Q: The starting design is an antibody Fv against an HPt domain-containing protein from Echinicola.

Target: MYELINKDVIFQFLGDDPELIRPMLEMVMNNNLTELDELDSLFDEGNYEEVRIKVHKAKSAMGYVGASSTKKMLQEIEKDVPNIYPQNITALKADIEIIKREISDFLGTLS

Starting design: VH: QVQLVQSGAEVKKPGASVKVSCKAFGYTFTSHEIHWVRQAPGQGLEWVGWINPNSGETNYAQKFQGRVTMTRDTSISTAYMELSRLRSDDTAVYYCARLEQLFRTGTIWGQGTMVTVSS VL: DIQMTQSPSSVSASVGDRVTIACRASESVGLFVNWYQQRPGKAPQLLIYAASRLQSGVPSRFSGSGSGTDFTLTINSLQPEDFATYYCQQTYDEPWTFGGGTKLEIK

Predicted starting complex, target first:
Amino acid sequence: MYELINKDVIFQFLGDDPELIRPMLEMVMNNNLTELDELDSLFDEGNYEEVRIKVHKAKSAMGYVGASSTKKMLQEIEKDVPNIYPQNITALKADIEIIKREISDFLGTLS
Amino acid sequence: QVQLVQSGAEVKKPGASVKVSCKAFGYTFTSHEIHWVRQAPGQGLEWVGWINPNSGETNYAQKFQGRVTMTRDTSISTAYMELSRLRSDDTAVYYCARLEQLFRTGTIWGQGTMVTVSS
Amino acid sequence: DIQMTQSPSSVSASVGDRVTIACRASESVGLFVNWYQQRPGKAPQLLIYAASRLQSGVPSRFSGSGSGTDFTLTINSLQPEDFATYYCQQTYDEPWTFGGGTKLEIK
């Protein structure tokens, strides 16, 4: 049982074919979640539009991995980056680390 | 038989609003998002947005933000798209569709609703 | 938004020909690409999903390939019913944008 991701939702969105699931979840890991690691520096530089763009893309990815609470957090940040990002960044970083581990574990269960 | 059936053609003047309906048959209406896609005469396909019929959550393309409203009535398995402050370049066929990020249960497209905006 | 650039915009071909249609995404979309066929006056119909997977009931002369940013739809041995407009669509990130279309016309 995963804390943040939901494997039933993953199967609903991506199907039950490991040849499709693996490359798509690897894209979440390698692109979407990696881009979220950059948010602090972008925010500190005042580049709120780039923060918003990366948050928007990650929000979609959280939907199809079933991370609904993280998706809601990203939705709120997207609405008002300058004011909402500072309130949520600590929780978001914690979620990112858990989700990375959970996706890796889930990929390890695929045959 | 799984299908999406849309309301009939509309003729509107600039500045008016139009509300197109999309009724689902043959599947559990709340199980899938309903997407709206439009196509101006002789042009390509343009994604407008979606509604989650279970939660009522919506997501609209930036171009339509502030002018489009998507709603649904789960008691009659019907989704709606309303576009306000119509302009002549809103003349298009409007499709509702059950689309999926990856194909799992198949796509279904409504037959389309022609909306003509003319003065 | 992710732009999908489709080429060519039109192609003239004969029955029996092989046709290749390209689609390029402005950023990586992984395997999240669909291909649709649209006949005049009709709604689009899904041909290919996940870049290369054939929808049930679609003839095997249709095939898709690619990943990341570059995608191809190939139609081998064109039939009269294949003269239509073809669209790619990315489903990686909302809005789920379409390519501009390729009109396939009889020569």

How does it sit?

A: The structures and binding effects described here are all computed, not measured. Numbering is sequential along each chain, and heavy and light mark the antibody's residues.

Heavy Leu102 and light Leu31, Phe32 and Ala50 cover a largely hydrophobic patch of target Leu14, Leu20, Pro23, Met24 and Tyr64. Heavy Gln101 also rests on target Tyr64, and heavy Arg104 on target Gln12. Light Tyr92 meets target Met27 and Asn32. Light Glu27 and Arg53 form salt bridges, while light Asp93 and the backbone of light Glu94 hydrogen-bond to target Ser60 and His56, respectively.

Q: What does the first trial, light Y92N, do?

A: It brings a large predicted loss. The tyrosine, in CDR-L3, lies against target Met27 and hydrogen-bonds to target Asn32. The variant cannot be placed reliably, but a small, polar asparagine is probably a poor partner for methionine.

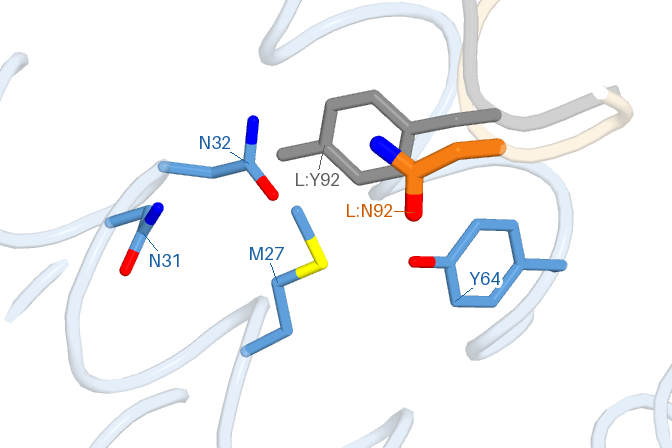
Light Y92N laid onto the parent's pose near target Met27, Asn31, Asn32 and Tyr64, with the old side chain gray, the new one orange and target residues blue. These views use one predicted model apiece and draw its polar contacts as dashes; a bond that most other predictions lack is treated as absent in the text.

Q: And light S28Y?

A: Predicted affinity falls. This CDR-L1 serine only grazes target Met27 and Asn31. A rigid tyrosine ring may be too bulky there, though its placement is uncertain.

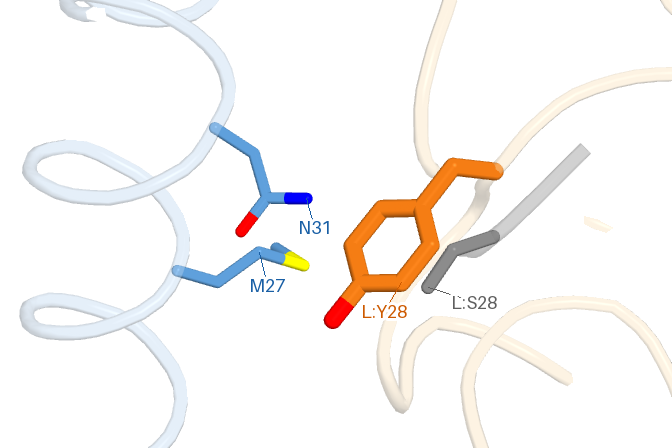
Light S28Y beside target Met27 and Asn31.

Q: How does light Y92H fare?

A: The modelled interaction gets much weaker, and no dependable pose emerges. Histidine keeps a ring, but a smaller, more polar one that may not replace tyrosine's packing against target Met27.

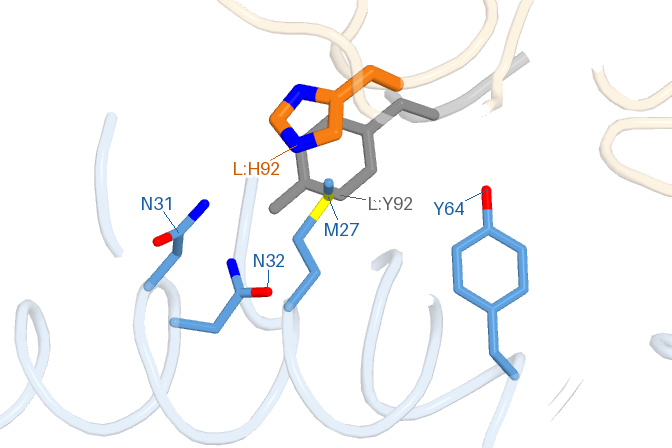
Light Y92H with target Met27, Asn31, Asn32 and Tyr64.

Q: What about light Y92L?

A: It underperforms in silico, though less severely than asparagine or histidine. Its contacts are unresolved, but the ordering suggests that hydrophobicity helps beside target Met27, and that leucine lacks the broad face of tyrosine's ring.

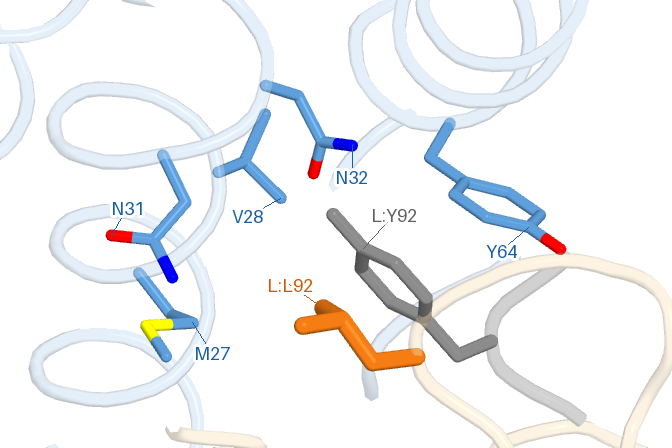
Light Y92L among target Met27, Val28, Asn31, Asn32 and Tyr64.

Q: What happens with light R53G?

A: Predicted affinity falls sharply. This CDR-L2 arginine forms salt bridges with target Asp17 and Glu19. The variant's pose is doubtful, but glycine offers that acidic pair no positive charge and may also loosen the loop.

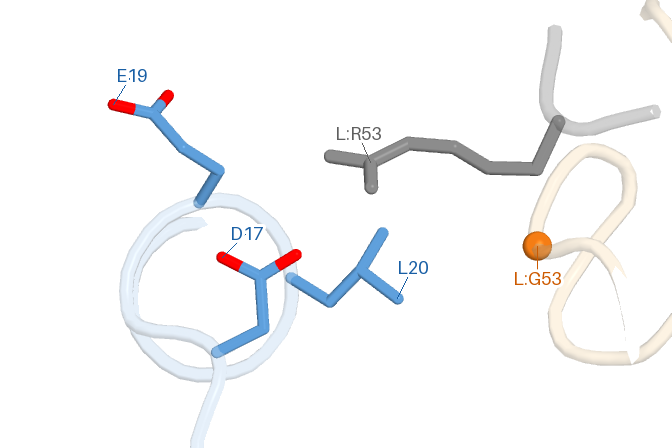
Light R53G near target Asp17, Glu19 and Leu20.

Q: And light P95R?

A: That is a predicted loss. The proline has no lasting target contact and the variant has no reliable pose, so contacts do not explain it. Proline restricts the backbone and might help shape CDR-L3.

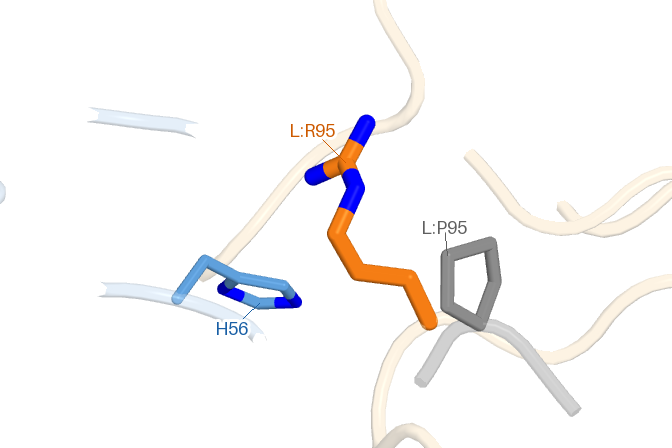
Light P95R with target His56.

Q: What does heavy R104G do?

A: It underperforms badly in silico. The arginine, in CDR-H3, leans on target Gln12. Glycine removes that side chain and could make the loop too flexible, although there is no trustworthy pose to confirm this.

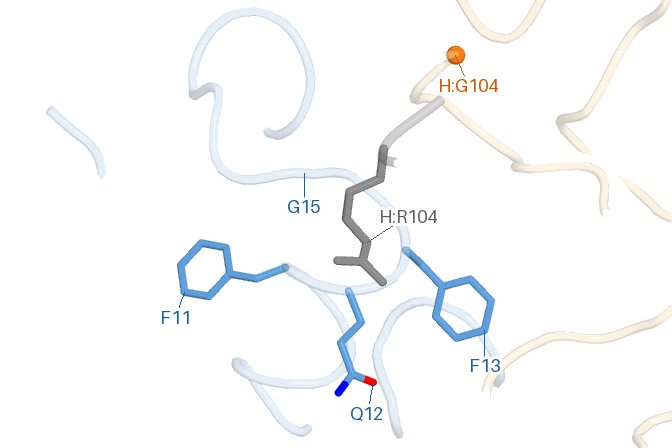
Heavy R104G laid onto the parent's pose near target Phe11, Gln12, Phe13 and Gly15.

Q: How about light Y92F?

A: Predicted affinity rises, and this variant becomes the parent. Phenylalanine gives up the hydrogen bond to target Asn32 but stays against Met27, and now packs with target Tyr64, to which its backbone also hydrogen-bonds. Taken with the other substitutions here, this suggests that the hydrophobic six-membered ring matters and the hydroxyl is dispensable.

Elsewhere, heavy Gln101 gains a hydrogen bond to target Tyr64, and light Glu27 settles against target Lys57 while nearing the like-charged target Glu35. Heavy Leu102, heavy Arg104 and light Leu31 lose their packing with target Met24, Gln12 and Pro23, respectively.

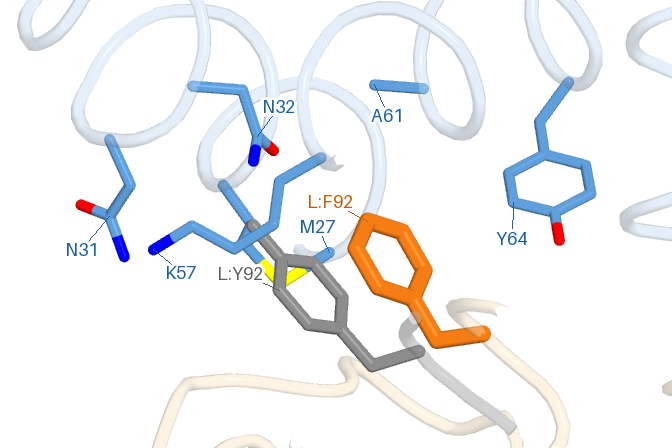
Light Y92F with target Met27, Asn32, Ala61 and Tyr64 among the residues drawn.

Q: What comes of heavy F103P?

A: The modelled interaction gets weaker. In the parent, this CDR-H3 ring nestles against target Phe13, Leu14, Gly15 and Leu20. Proline probably covers less of that surface and may bend the loop, but the resulting arrangement is unclear.

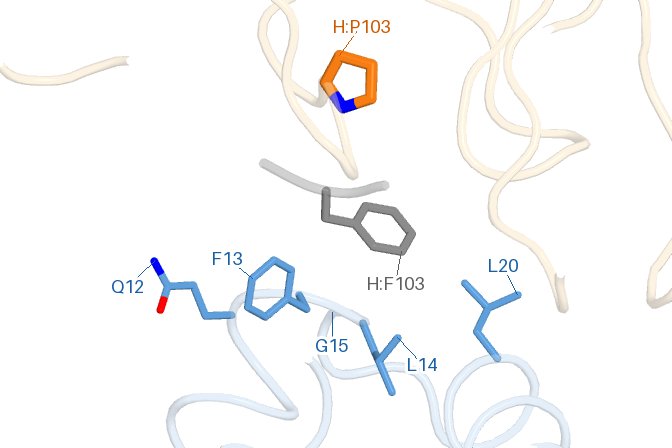
Heavy F103P laid onto the parent's pose near target Gln12, Phe13, Leu14, Gly15 and Leu20.

Q: And light S28L?

A: It gives a large predicted gain and is carried forward. The parent's serine rests on target Met27, whereas leucine reaches both Met27 and Asn31. It plausibly fills space that serine leaves open, without the bulk of the tyrosine tried earlier. The gain comes despite light Arg53 losing its salt bridge to target Asp17.

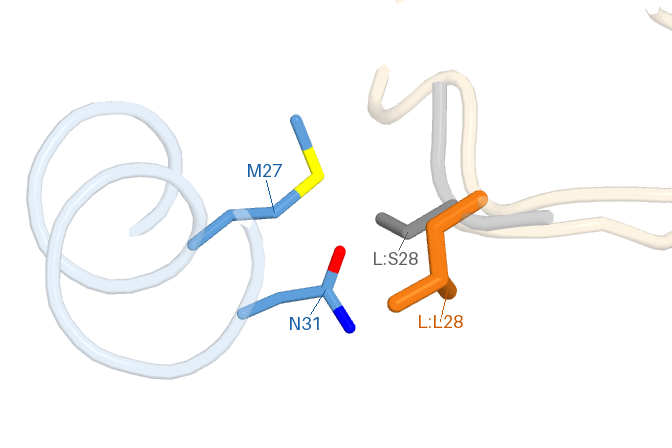
Light S28L beside target Met27 and Asn31.

Q: How does light F92W compare?

A: Predicted affinity falls steeply. Tryptophan keeps the contacts with target Met27 and Tyr64 and adds Met24 and Ala61, while light Arg53 picks up target Asp17 and Leu20. However, light Asp93 slips off target Lys57, light Glu94 loses its backbone hydrogen bond to target His56, and heavy Phe103 leaves target Gly15. The larger ring may displace its CDR-L3 neighbours, so touching more of the target need not mean fitting better.

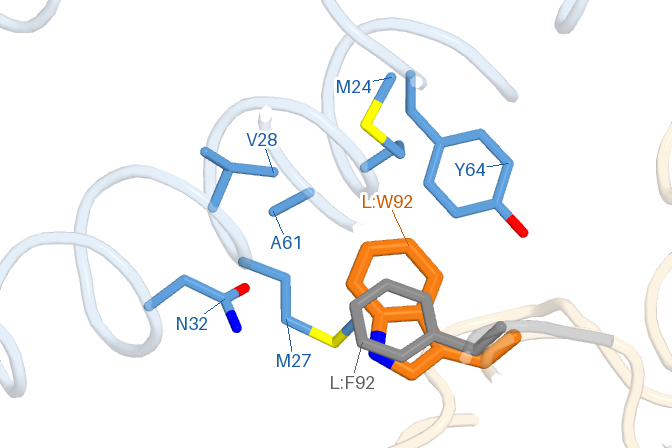
Light F92W among target Met24, Met27, Val28, Asn32, Ala61 and Tyr64.

Q: What about heavy F103V?

A: The predicted loss is large. Phenylalanine lies across target Phe13, Leu14, Gly15 and Leu20, with a backbone-to-backbone hydrogen bond to Phe13. Valine holds none of these, perhaps because it is too short. Heavy Leu102 now reaches target Leu20 and heavy Arg104 bonds to the backbone of target Phe11 and Gln12, but light Thr91 loses its backbone hydrogen bond to target Tyr64.

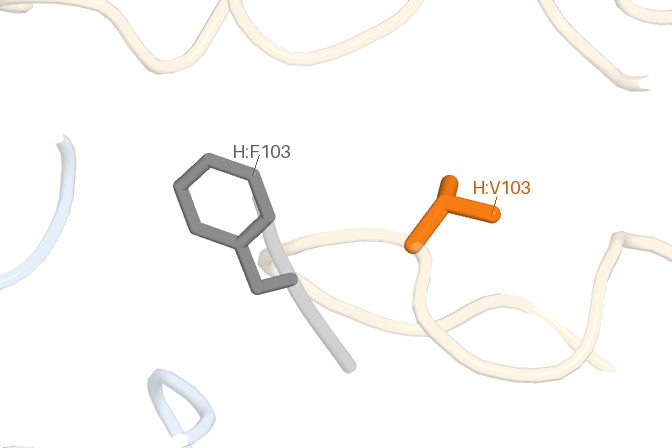
Heavy F103V, with the parent laid onto the new pose and no target residue close enough to draw.

Q: And heavy F103I?

A: Predicted affinity is about unchanged, so the parent stays. Of phenylalanine's contacts, isoleucine retains only target Leu14, while light Arg53 regains its salt bridge to target Asp17. Being a carbon larger than valine may give it enough hydrophobic reach, so a ring does not appear essential here.

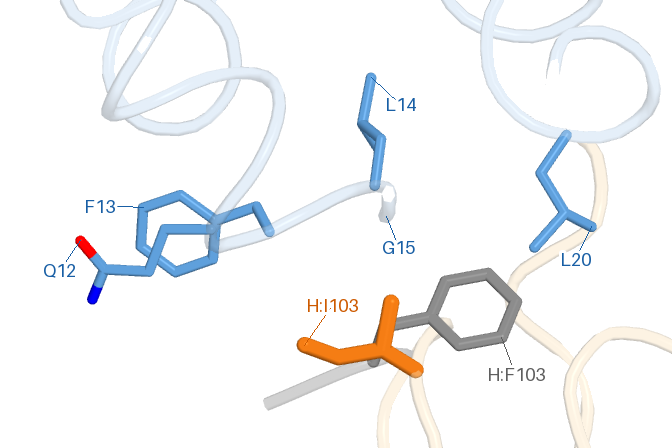
Heavy F103I near target Gln12, Phe13, Leu14, Gly15 and Leu20.

Q: What does light D93S do?

A: It roughly ties in silico and is not kept. The CDR-L3 aspartate hydrogen-bonds to target His56 and Ser60 and lies against Lys57; serine merely brushes those residues and target Tyr64. These polar contacts may add little overall, since hydrogen bonds must compete with water.

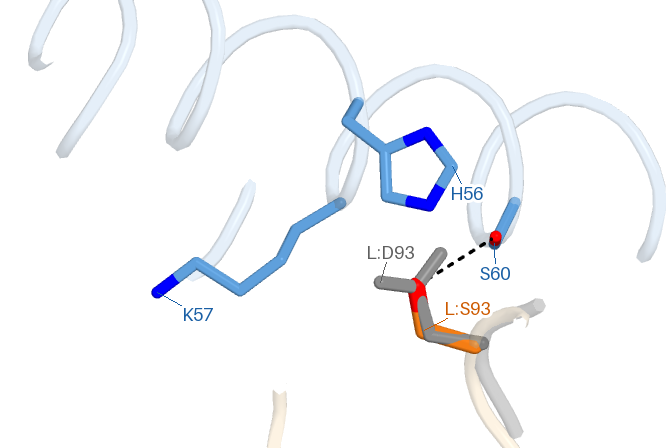
Light D93S with target His56, Lys57 and Ser60.

Q: How does light F32W fare?

A: The modelled interaction gets far weaker. This CDR-L1 phenylalanine sits against target Leu14, Met24 and Tyr64. Tryptophan keeps them and adds target Met27, and heavy Leu102, light Leu31 and light Ala50 also gain packing. Yet light Leu28 loses target Asn31. Crowding is possible, but the contacts alone do not explain so large a loss.

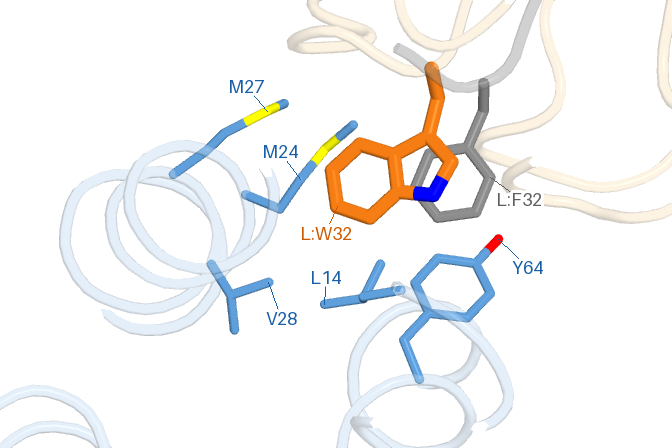
Light F32W among target Leu14, Met24, Met27, Val28 and Tyr64.

Q: And light W96F?

A: It strongly outperforms the parent in silico and replaces it. The CDR-L3 tryptophan makes no persistent target contact, and phenylalanine only skims target Tyr64, so the effect is probably indirect. A smaller ring may let CDR-H3 settle differently: heavy Gln101 now rests on target Gln12, heavy Leu102 forms a backbone-to-backbone hydrogen bond with that same residue, and heavy Phe103 reaches target Met24.

In exchange, heavy Gln101 loses its hydrogen bond to target Tyr64, and heavy Phe103 and light Asp93 stop packing against target Gly15 and Lys57, respectively.

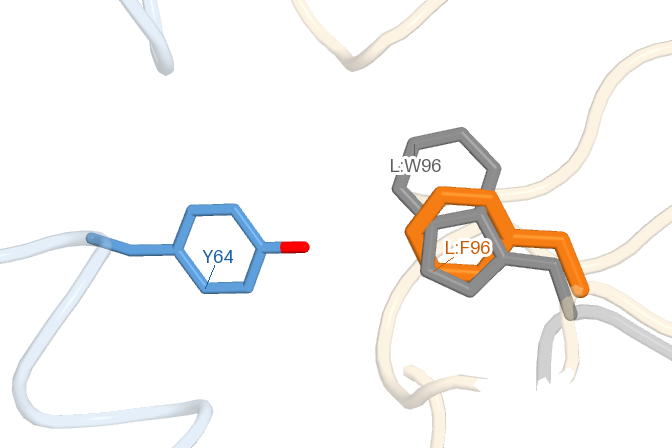
Light W96F near target Tyr64.

Q: Which design is best overall?

A: The one carrying light S28L+Y92F+W96F. It shows a large predicted gain over the start, and its interface is modelled with confidence.

Final design: VH: QVQLVQSGAEVKKPGASVKVSCKAFGYTFTSHEIHWVRQAPGQGLEWVGWINPNSGETNYAQKFQGRVTMTRDTSISTAYMELSRLRSDDTAVYYCARLEQLFRTGTIWGQGTMVTVSS VL: DIQMTQSPSSVSASVGDRVTIACRASELVGLFVNWYQQRPGKAPQLLIYAASRLQSGVPSRFSGSGSGTDFTLTINSLQPEDFATYYCQQTFDEPFTFGGGTKLEIK

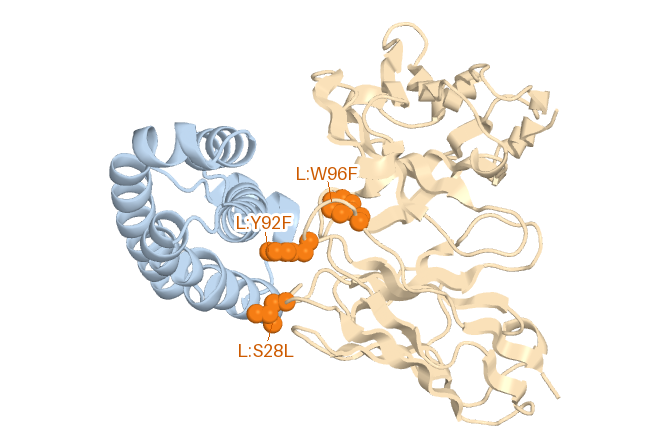
The whole final complex, with the target pale blue, the binder pale orange and the side chains of light S28L+Y92F+W96F as orange spheres.

Q: So what does this target want from a binder?

A: The predictions favor well-sized hydrophobic side chains over target Leu14, Leu20, Met24, Met27 and Tyr64. That means phenylalanine at light 32 and 92, leucine at light 28, and phenylalanine or isoleucine at heavy 103, alongside the unvaried light Leu31 and heavy Leu102. They also favor phenylalanine over tryptophan at light 96 and keeping proline at light 95, both probably for loop shape.

Around that core, they favor arginine at light 53, facing target Asp17, and at heavy 104, which ends up against target Phe13 and Tyr64. Light 93 accepts aspartate or serine.

The choices to avoid are tryptophan at light 32 or 92, tyrosine at light 28, smaller or more polar side chains at light 92, valine or proline at heavy 103, and glycine in place of either arginine.